How can a small protein grip a surface where greasy and aromatic side chains lie among charged ones, on a patchwork of helices, strand and loops? Burying nonpolar surface is generally favorable, but a polar group that gives up its water needs a new partner. This is the problem posed by a site on D,D-heptose 1,7-bisphosphate phosphatase from Bacillota, and the binder that faces it is a nanobody (VHH) of 116 residues.

Target sequence: MKVAFLDRDGTINLDYPDEKWKLIREPKMLEGSIEGMKFLLSKGYQIIILTNQYIIGDGIISIEQYYEFTNKLLECLKSNEIEILDIFFCPHSKSKNCDCCKPKTGMMKKVLEKYPEINLEKSFFCGDSESDMQFAKNCNLKFYGINIGENSISNLSDLKIIL

Starting nanobody: QVQLVESGGGLVQPGGRLRLSCAASGFWLVEMVMQWYRQSPGTERELVAAIESWWGFTDYGDSVKGRFTISRDNAKTTVYLEMNSLKPEDTATYYCSARTFLGKYWGRGTQVTVSS

Modelled complex:
Amino acid sequence: MKVAFLDRDGTINLDYPDEKWKLIREPKMLEGSIEGMKFLLSKGYQIIILTNQYIIGDGIISIEQYYEFTNKLLECLKSNEIEILDIFFCPHSKSKNCDCCKPKTGMMKKVLEKYPEINLEKSFFCGDSESDMQFAKNCNLKFYGINIGENSISNLSDLKIIL
Amino acid sequence: QVQLVESGGGLVQPGGRLRLSCAASGFWLVEMVMQWYRQSPGTERELVAAIESWWGFTDYGDSVKGRFTISRDNAKTTVYLEMNSLKPEDTATYYCSARTFLGKYWGRGTQVTVSS
Repeated sequence: MKVAFLDRDGTINLDYPDEKWKLIREPKMLEGSIEGMKFLLSKGYQIIILTNQYIIGDGIISIEQYYEFTNKLLECLKSNEIEILDIFFCPHSKSKNCDCCKPKTGMMKKVLEKYPEINLEKSFFCGDSESDMQFAKNCNLKFYGINIGENSISNLSDLKIIL
Repeated sequence: QVQLVESGGGLVQPGGRLRLSCAASGFWLVEMVMQWYRQSPGTERELVAAIESWWGFTDYGDSVKGRFTISRDNAKTTVYLEMNSLKPEDTATYYCSARTFLGKYWGRGTQVTVSS
């Protein structure tokens, strides 16, 4: 099984400064995200979202607010005939020094425990931050960065040109 | 479908203790967030406690911090709420909830009454 691992905020949907997340209840999709995710599915990729959600542990949003936003995201994707395989998130505050927050690899360990059939050599990670780029390196994954790194793209639809 | 059955409610004196259980049946997802809510007559349901399965992250309502403890036993597909130092204002119907990315599942509730 080959997987497109995607960051959420700044890759699929619009990101915000931490304190603004208190007011956000539904995603605003980035240009090219729907088109790019459809393309990935058409090429036989499964999609898994890996996201740092330290604002939960920092008390900026609740777990419930996170799930409400995520439900809206999944509704939007389903309405565009996009079904993702799974979502993994780290809820710990920045000060917790947990093992699951990217660039640490704890979320990938859980992914591989649940989906041992994943072929990482045929898989890649796409994100928009330094922590995403380092996470991909720590996992020995090919990385495509949204305006970051050597394999940079402008948005997910640019994967149609590369893959 | 997930089905949730609460038990362990009852009448208890102020300062007392109770342990609520929520048994899940049907499909059990280890990445689900298990929650306890409560509702007094004429009020909205309020979050009491939540536990996330992958990392053990817990969250509590301000009024119960330090008195209540949420835990889970994946082998028994059961979630618990240990309630200590109970007060009359803790009197409510307590609901177990399973939170998924597709929505919420609710139990039927169990009554807790704190009265002398």

Nothing here is measured at the bench: the structures are predicted, and each outcome is a computed judgment of the interface. Residues are numbered sequentially along each chain, not by an antibody scheme. Every mutation is in the binder, and each variant is made from and compared with the baseline, the best design so far.

Problem: What happens when F101M replaces an aromatic ring in CDR3 with a flexible, nonpolar chain?

Solution: The result is a predicted loss, so the starting design remains the baseline. Binder F101 nestles among target Y66, Y67, T70, L74 and I87, whereas the methionine variant cannot be placed reliably on the target. Hydrophobicity alone seems insufficient, and a flat, rigid ring may suit this patch better.

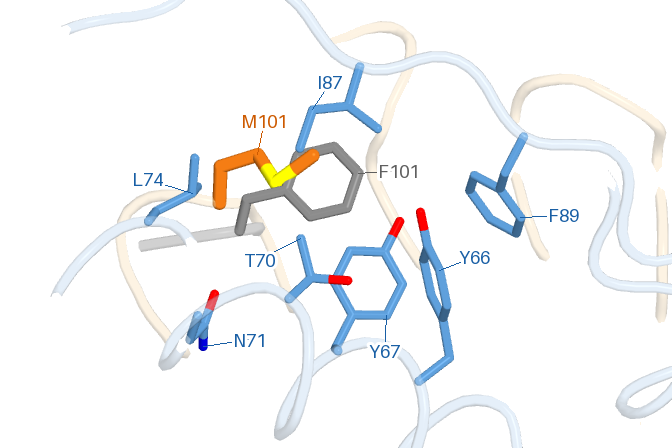
F101M is shown with the old side chain in gray, the new one in orange, and target residues including Y66, Y67, L74 and I87 in blue. Throughout, dashed lines are the polar contacts of just the one model drawn; some don't hold up in repeat predictions, and the text doesn't count them.

Problem: How does V33Q, which puts a longer, polar side chain in CDR1, compare with the baseline?

Solution: It scores far below the baseline and is dropped. Binder V33 rests against target I63 and Y67, and with glutamine no trustworthy complex emerges. An amide probably fits poorly against these largely nonpolar neighbors, needing both more room and hydrogen-bond partners.

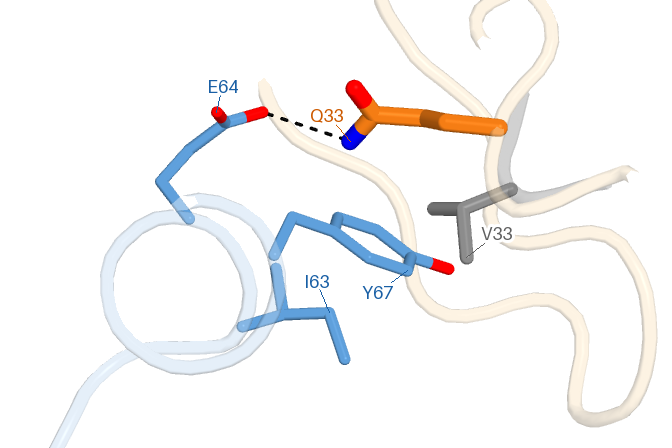
V33Q is shown beside target I63, E64 and Y67.

Problem: What is the effect of K104H, which exchanges a CDR3 lysine for histidine?

Solution: The mutation is predicted to be harmful, and lysine stays. Binder K104 forms a salt bridge with target E64. The variant's contacts are uncertain, but histidine is shorter and mostly uncharged at neutral pH, so it is unlikely to reproduce that pairing.

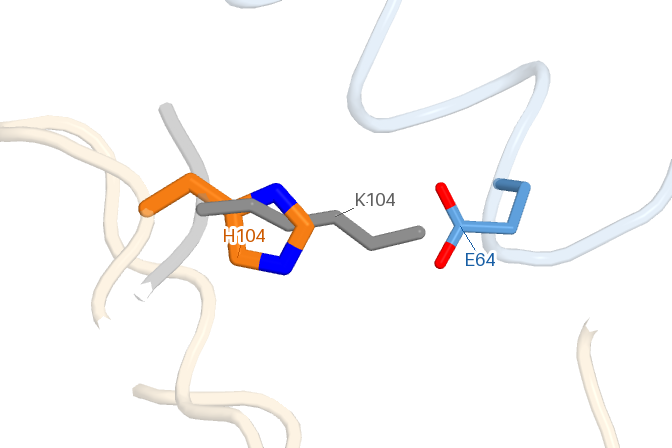
K104H is shown with target E64.

Problem: L102D turns a CDR3 leucine into an acid. How does the design respond?

Solution: It scores below the baseline, which is unchanged. Binder L102 only grazes target N71, and the aspartate variant has no dependable placement, so the contacts do not explain the loss.

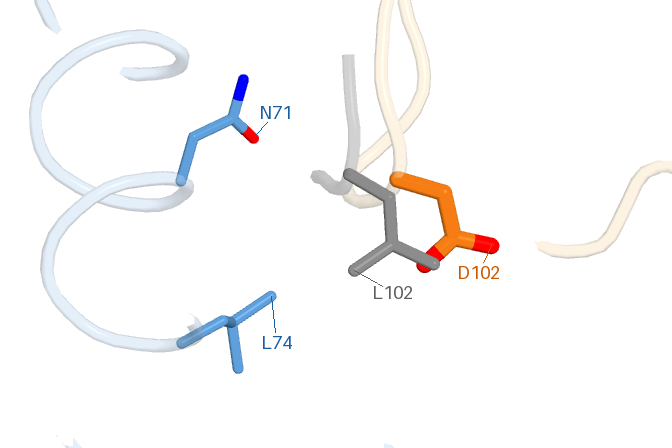
L102D is shown near target N71 and L74.

Problem: What follows from F57I, which trades a CDR2 ring for a branched aliphatic side chain?

Solution: A predicted loss follows, and phenylalanine is retained. Binder F57 lies across target I56, G57, I63 and P91. How the variant would sit is unclear, but the smaller isoleucine plausibly cannot cover so broad a patch.

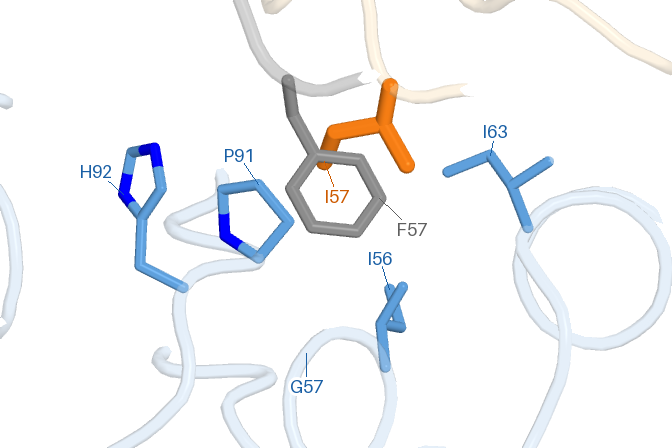
F57I is shown with target I56, G57, I63, P91 and H92.

Problem: E31Q removes a negative charge from CDR1 while keeping nearly the same shape. What does that do?

Solution: It brings a large predicted gain, and the E31Q variant becomes the baseline. Binder E31 makes a salt bridge with target K114 but also lies near the like charge of target D86. Q31 instead leans on target F89 and hydrogen-bonds to its backbone. Relief of repulsion, together with an amide's ability to donate a hydrogen bond, may outweigh the lost salt bridge.

The neighbors adjust too. Binder L29 now meets target K114 and hydrogen-bonds to it through its own backbone, and binder F57 reaches target H92. Binder W55 gives up its hydrogen bond to the target F89 backbone and its contact with target P91 and H92.

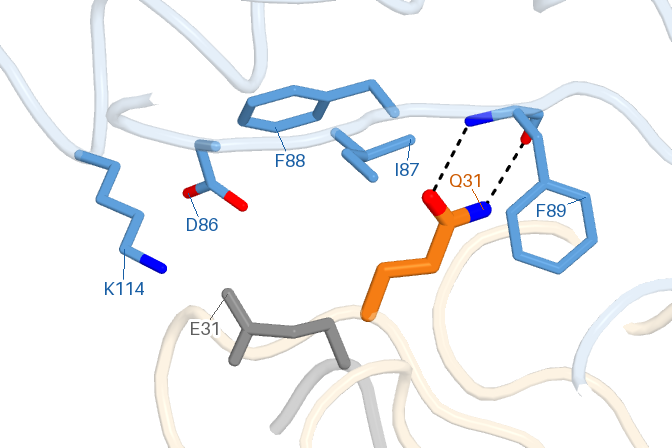
E31Q is shown among target D86, I87, F88, F89 and K114.

Problem: How does V33Y, which puts a large aromatic side chain in CDR1, fare on this baseline?

Solution: It is predicted to be strongly deleterious and is discarded. Tyrosine touches target I63 and Y67 just as valine does, but the surroundings change. Despite some new contacts elsewhere, binder Q35 loses its hydrogen bond to target E64, binder F57 leaves target I63, and the binder R99 backbone no longer bonds to target Y67. Taken with V33Q, this suggests a space sized for a small side chain.

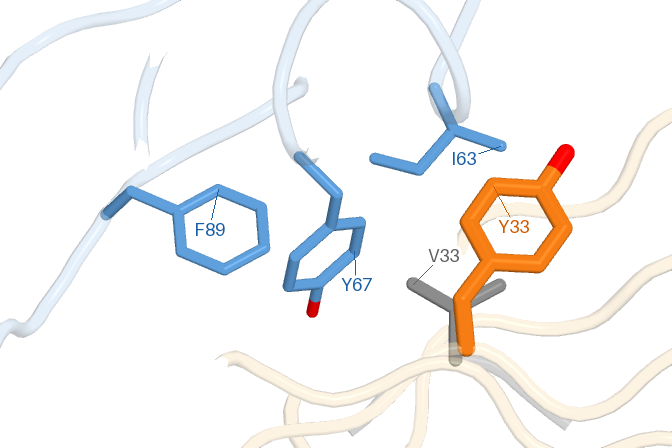
V33Y is shown against target I63, Y67 and F89.

Problem: Q31N keeps the amide in CDR1 and shortens the side chain by one carbon. What is the outcome?

Solution: The outcome is a large predicted loss, so glutamine stays. N31 abandons target F89, hydrogen-bonding instead to target D86, to the target I87 backbone and, through its own backbone, to target Y67. Binder W55 regains its bond to the target F89 backbone, but binder F57 slips off target I63 and H92, and binder L29 loses its bond to target K114. The amide's reach appears to matter, and new hydrogen bonds need not mean a better interface.

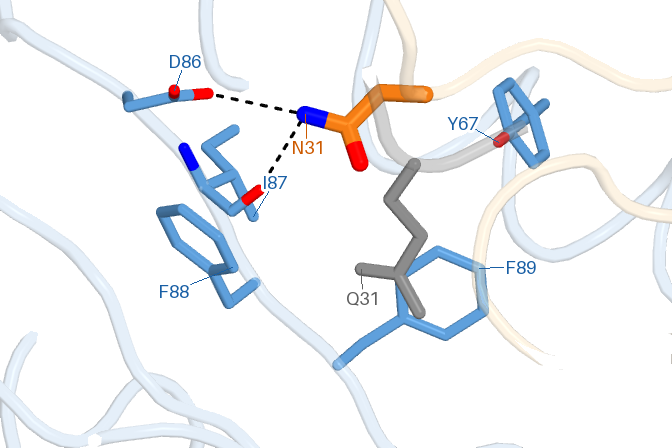
Q31N is shown with target Y67, D86, I87, F88 and F89.

Problem: What happens when F57Q puts a polar amide in place of the CDR2 phenylalanine?

Solution: The variant scores far below the baseline and is set aside. Binder F57 here covers target I56, G57, I63, P91 and H92, while the glutamine variant finds no convincing position. This mostly nonpolar patch probably offers an amide little in return for its lost water.

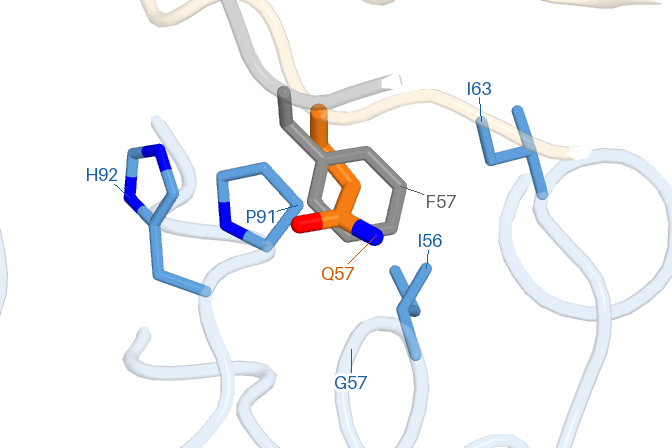
F57Q is shown beside target I56, G57, I63, P91 and H92.

Problem: L29Y swaps a CDR1 leucine for tyrosine. Where does this variant stand?

Solution: The mutation is predicted to be neutral, and the baseline keeps leucine. Either residue lies against target K114 and offers it a backbone hydrogen bond, which requires no particular side chain. Elsewhere, gains and losses seem to cancel: for example, binder R99 and K104 settle against target E64 as binder Q35 loses its hydrogen bond to it.

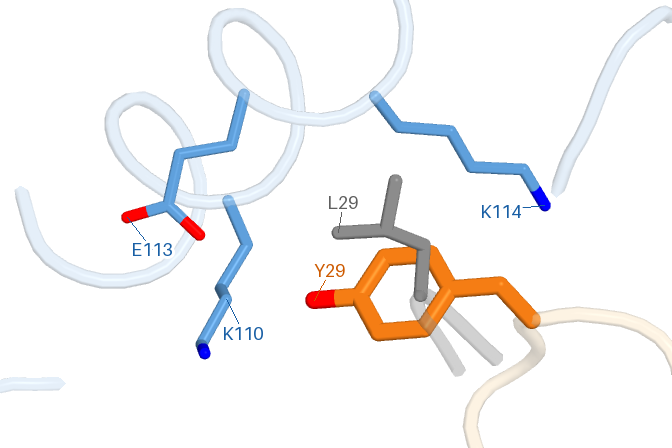
L29Y is shown near target K110, E113 and K114.

Problem: How does F57I in CDR2 fare now that the baseline carries E31Q?

Solution: It gives a large predicted loss and is again dropped. Of the target patch that phenylalanine covers, isoleucine keeps only P91. The binder also shifts: its Q31 bonds to the backbone of target I87 instead of F89, and its L29 leaves target K114. The ring may therefore help set the position of the whole nanobody.

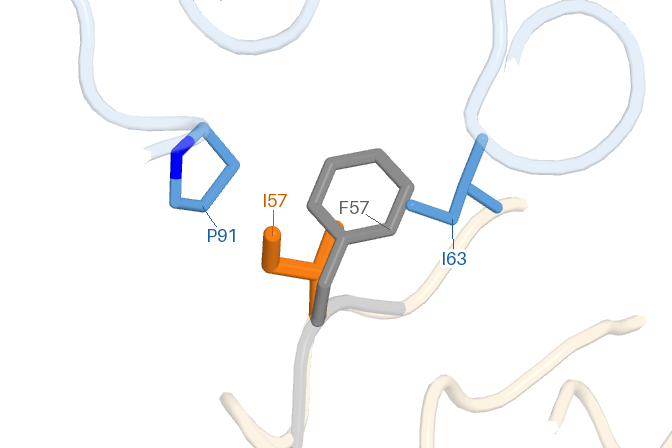
F57I is shown with target I63 and P91, the old binder being laid onto the new pose.

Problem: What does R99T, which replaces a long, charged CDR3 side chain with a short, neutral one, do to the design?

Solution: It is predicted to be deleterious, so arginine remains. Threonine preserves both the contact with target Y67 and the hydrogen bond to it from the binder backbone, but the salt bridge to target E64 disappears. With little else changing, that missing charge pair is the likely cause.

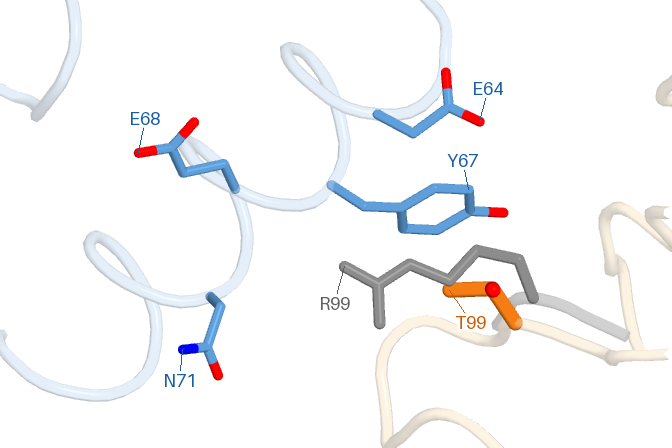
R99T is shown with target E64, Y67, E68 and N71.

Problem: F101H exchanges the CDR3 phenyl ring for a smaller, polar ring. How does it compare?

Solution: It scores above the baseline, and E31Q/F101H is carried forward. In the outgoing baseline, binder F101 touches target L74, D86 and I87. H101 lies against target Y66, Y67, T70, I87 and F89, and it hydrogen-bonds to Y66. Histidine seems to keep the flat shape that methionine lacks while adding a polar interaction that phenylalanine cannot make.

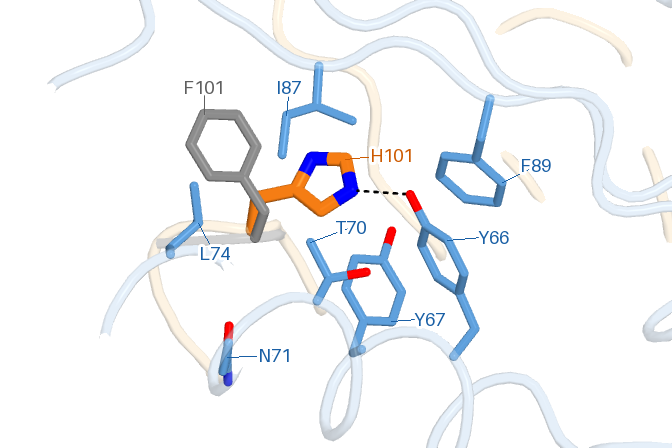
F101H is shown among target Y66, Y67, T70, L74, I87 and F89.

Problem: What is the effect of W55F, which reduces a double ring in CDR2 to a single one?

Solution: The mutation is predicted to be harmless, but it offers no advantage and is not adopted. Like tryptophan, phenylalanine contacts target C100, G106, M107 and K110, and its backbone adds a hydrogen bond to target H92. The smaller aromatic apparently covers this patch well enough.

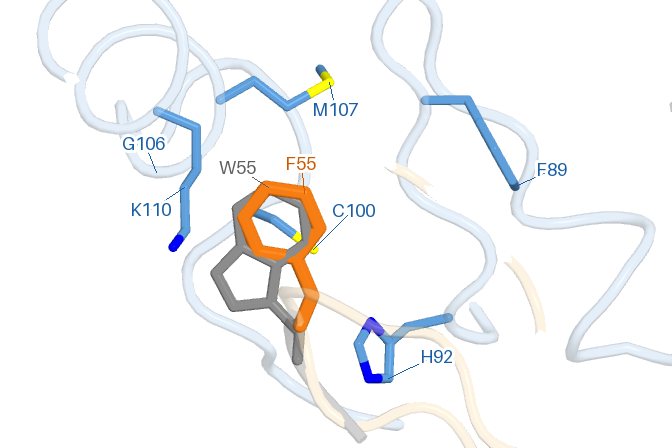
W55F is shown with target H92, C100, G106, M107 and K110.

Problem: Q31R brings a long, positively charged side chain to CDR1. What is the result?

Solution: The result is a large predicted loss, and the baseline stands. Binder Q31 rests on target F89 and bonds to its backbone, whereas the arginine variant yields no reliable arrangement. A positive charge might seem a good match for target D86, but arginine may be too long for the space or be repelled by target K114.

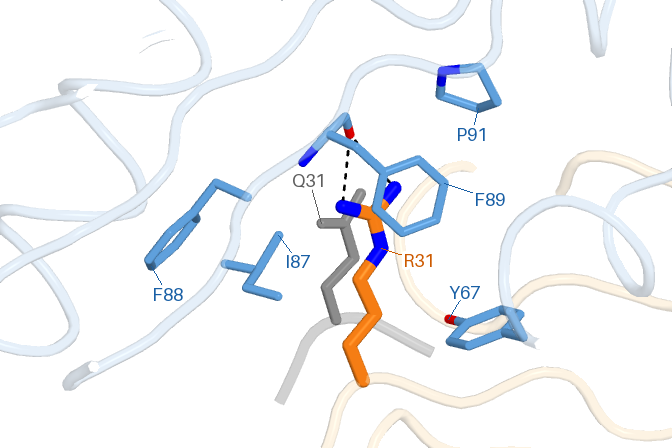
Q31R is shown beside target Y67, I87, F88, F89 and P91.

Problem: How does the design respond to W54E, which replaces a CDR2 tryptophan with an acid?

Solution: It scores far below the baseline, so tryptophan is kept. Binder W54 presses against target F88 and K110, and the variant's placement is too uncertain to read. Glutamate could in principle pair with the lysine, but a broad ring probably better suits the phenyl group and the lysine's hydrocarbon stem.

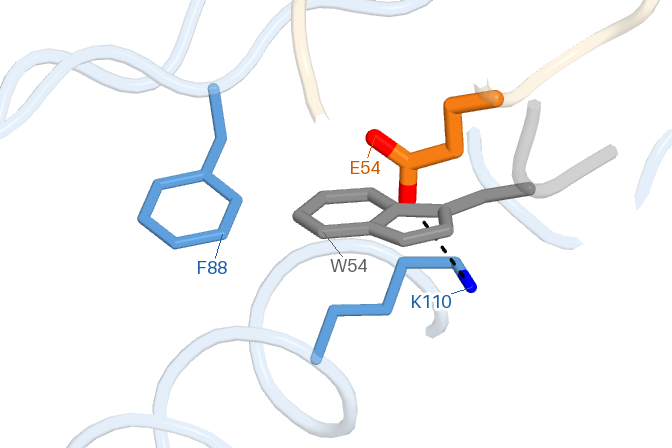
W54E is shown with target F88 and K110.

Problem: What happens when L29Q makes the CDR1 leucine polar?

Solution: The variant scores about level with the baseline, which stays as it is. Glutamine gives up leucine's packing against target E113 and K114 but retains the backbone hydrogen bond to K114. Together with L29Y, this suggests that the side chain here contributes little.

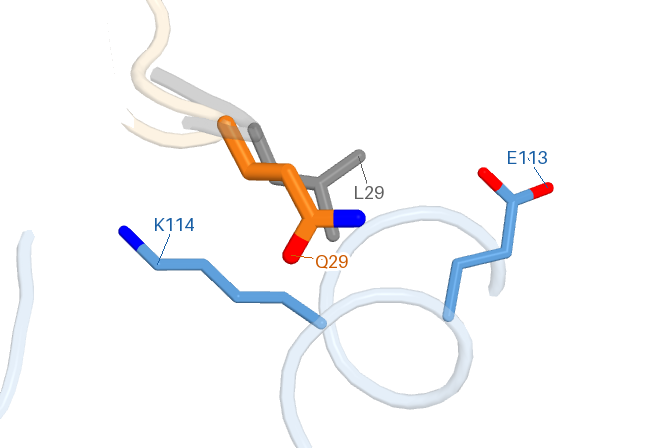
L29Q is shown near target E113 and K114.

Problem: Q35K turns a neutral amide in CDR1 into a positive charge. How does it fare?

Solution: It is predicted to be very harmful and is not kept. Binder Q35 only brushes target I63 and E64, and the lysine variant cannot be positioned with confidence, so the contacts leave the loss unexplained. One possibility is that another positive charge is hard to accommodate where binder R99 and K104 already engage target E64.

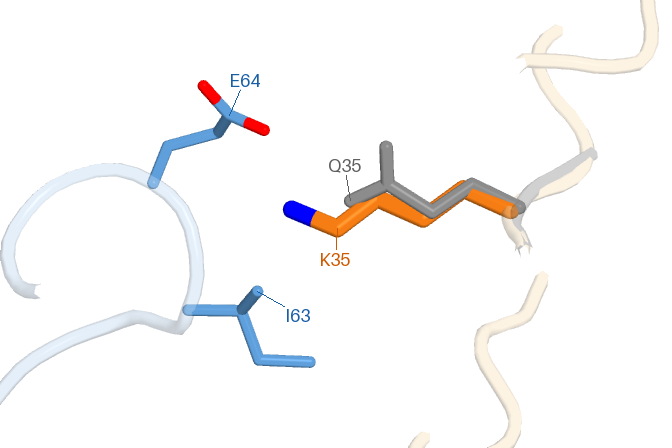
Q35K is shown with target I63 and E64, the variant being laid onto the earlier design's pose.

The best design overall is E31Q/F101H, which scores far above the starting nanobody and has a confidently predicted interface.

Final sequence: QVQLVESGGGLVQPGGRLRLSCAASGFWLVQMVMQWYRQSPGTERELVAAIESWWGFTDYGDSVKGRFTISRDNAKTTVYLEMNSLKPEDTATYYCSARTHLGKYWGRGTQVTVSS

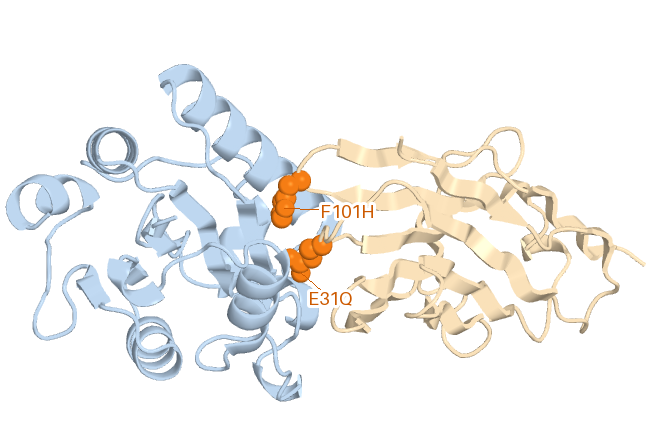
The whole final complex is shown with the target in pale blue, the binder in pale orange and the side chains of E31Q/F101H as orange spheres.

Against this target, the predictions favor broad aromatic side chains in CDR2. Binder F57 spans the target patch around I56, I63 and P91, and binder W54 covers target F88 and K110. Binder position 55, facing target C100, G106, M107 and K110, accepts either tryptophan or phenylalanine. In CDR1, a small nonpolar valine at position 33 suits target I63 and Y67.

They also favor polar groups of the appropriate reach and shape: glutamine at binder position 31 for the target F89 backbone, histidine at binder position 101 for target Y66, and the positive charges of binder R99 and K104 for target E64. Binder position 29, which bonds through its backbone, tolerates leucine, tyrosine or glutamine.

The predictions argue against enlarging binder residue 33, removing the rings at 54, 57 or 101, shortening or charging residue 31, and giving up the charge at 99 or 104. They also disfavor lysine at binder position 35 and aspartate at 102, so even a residue that makes little contact with the target cannot be assumed free to change.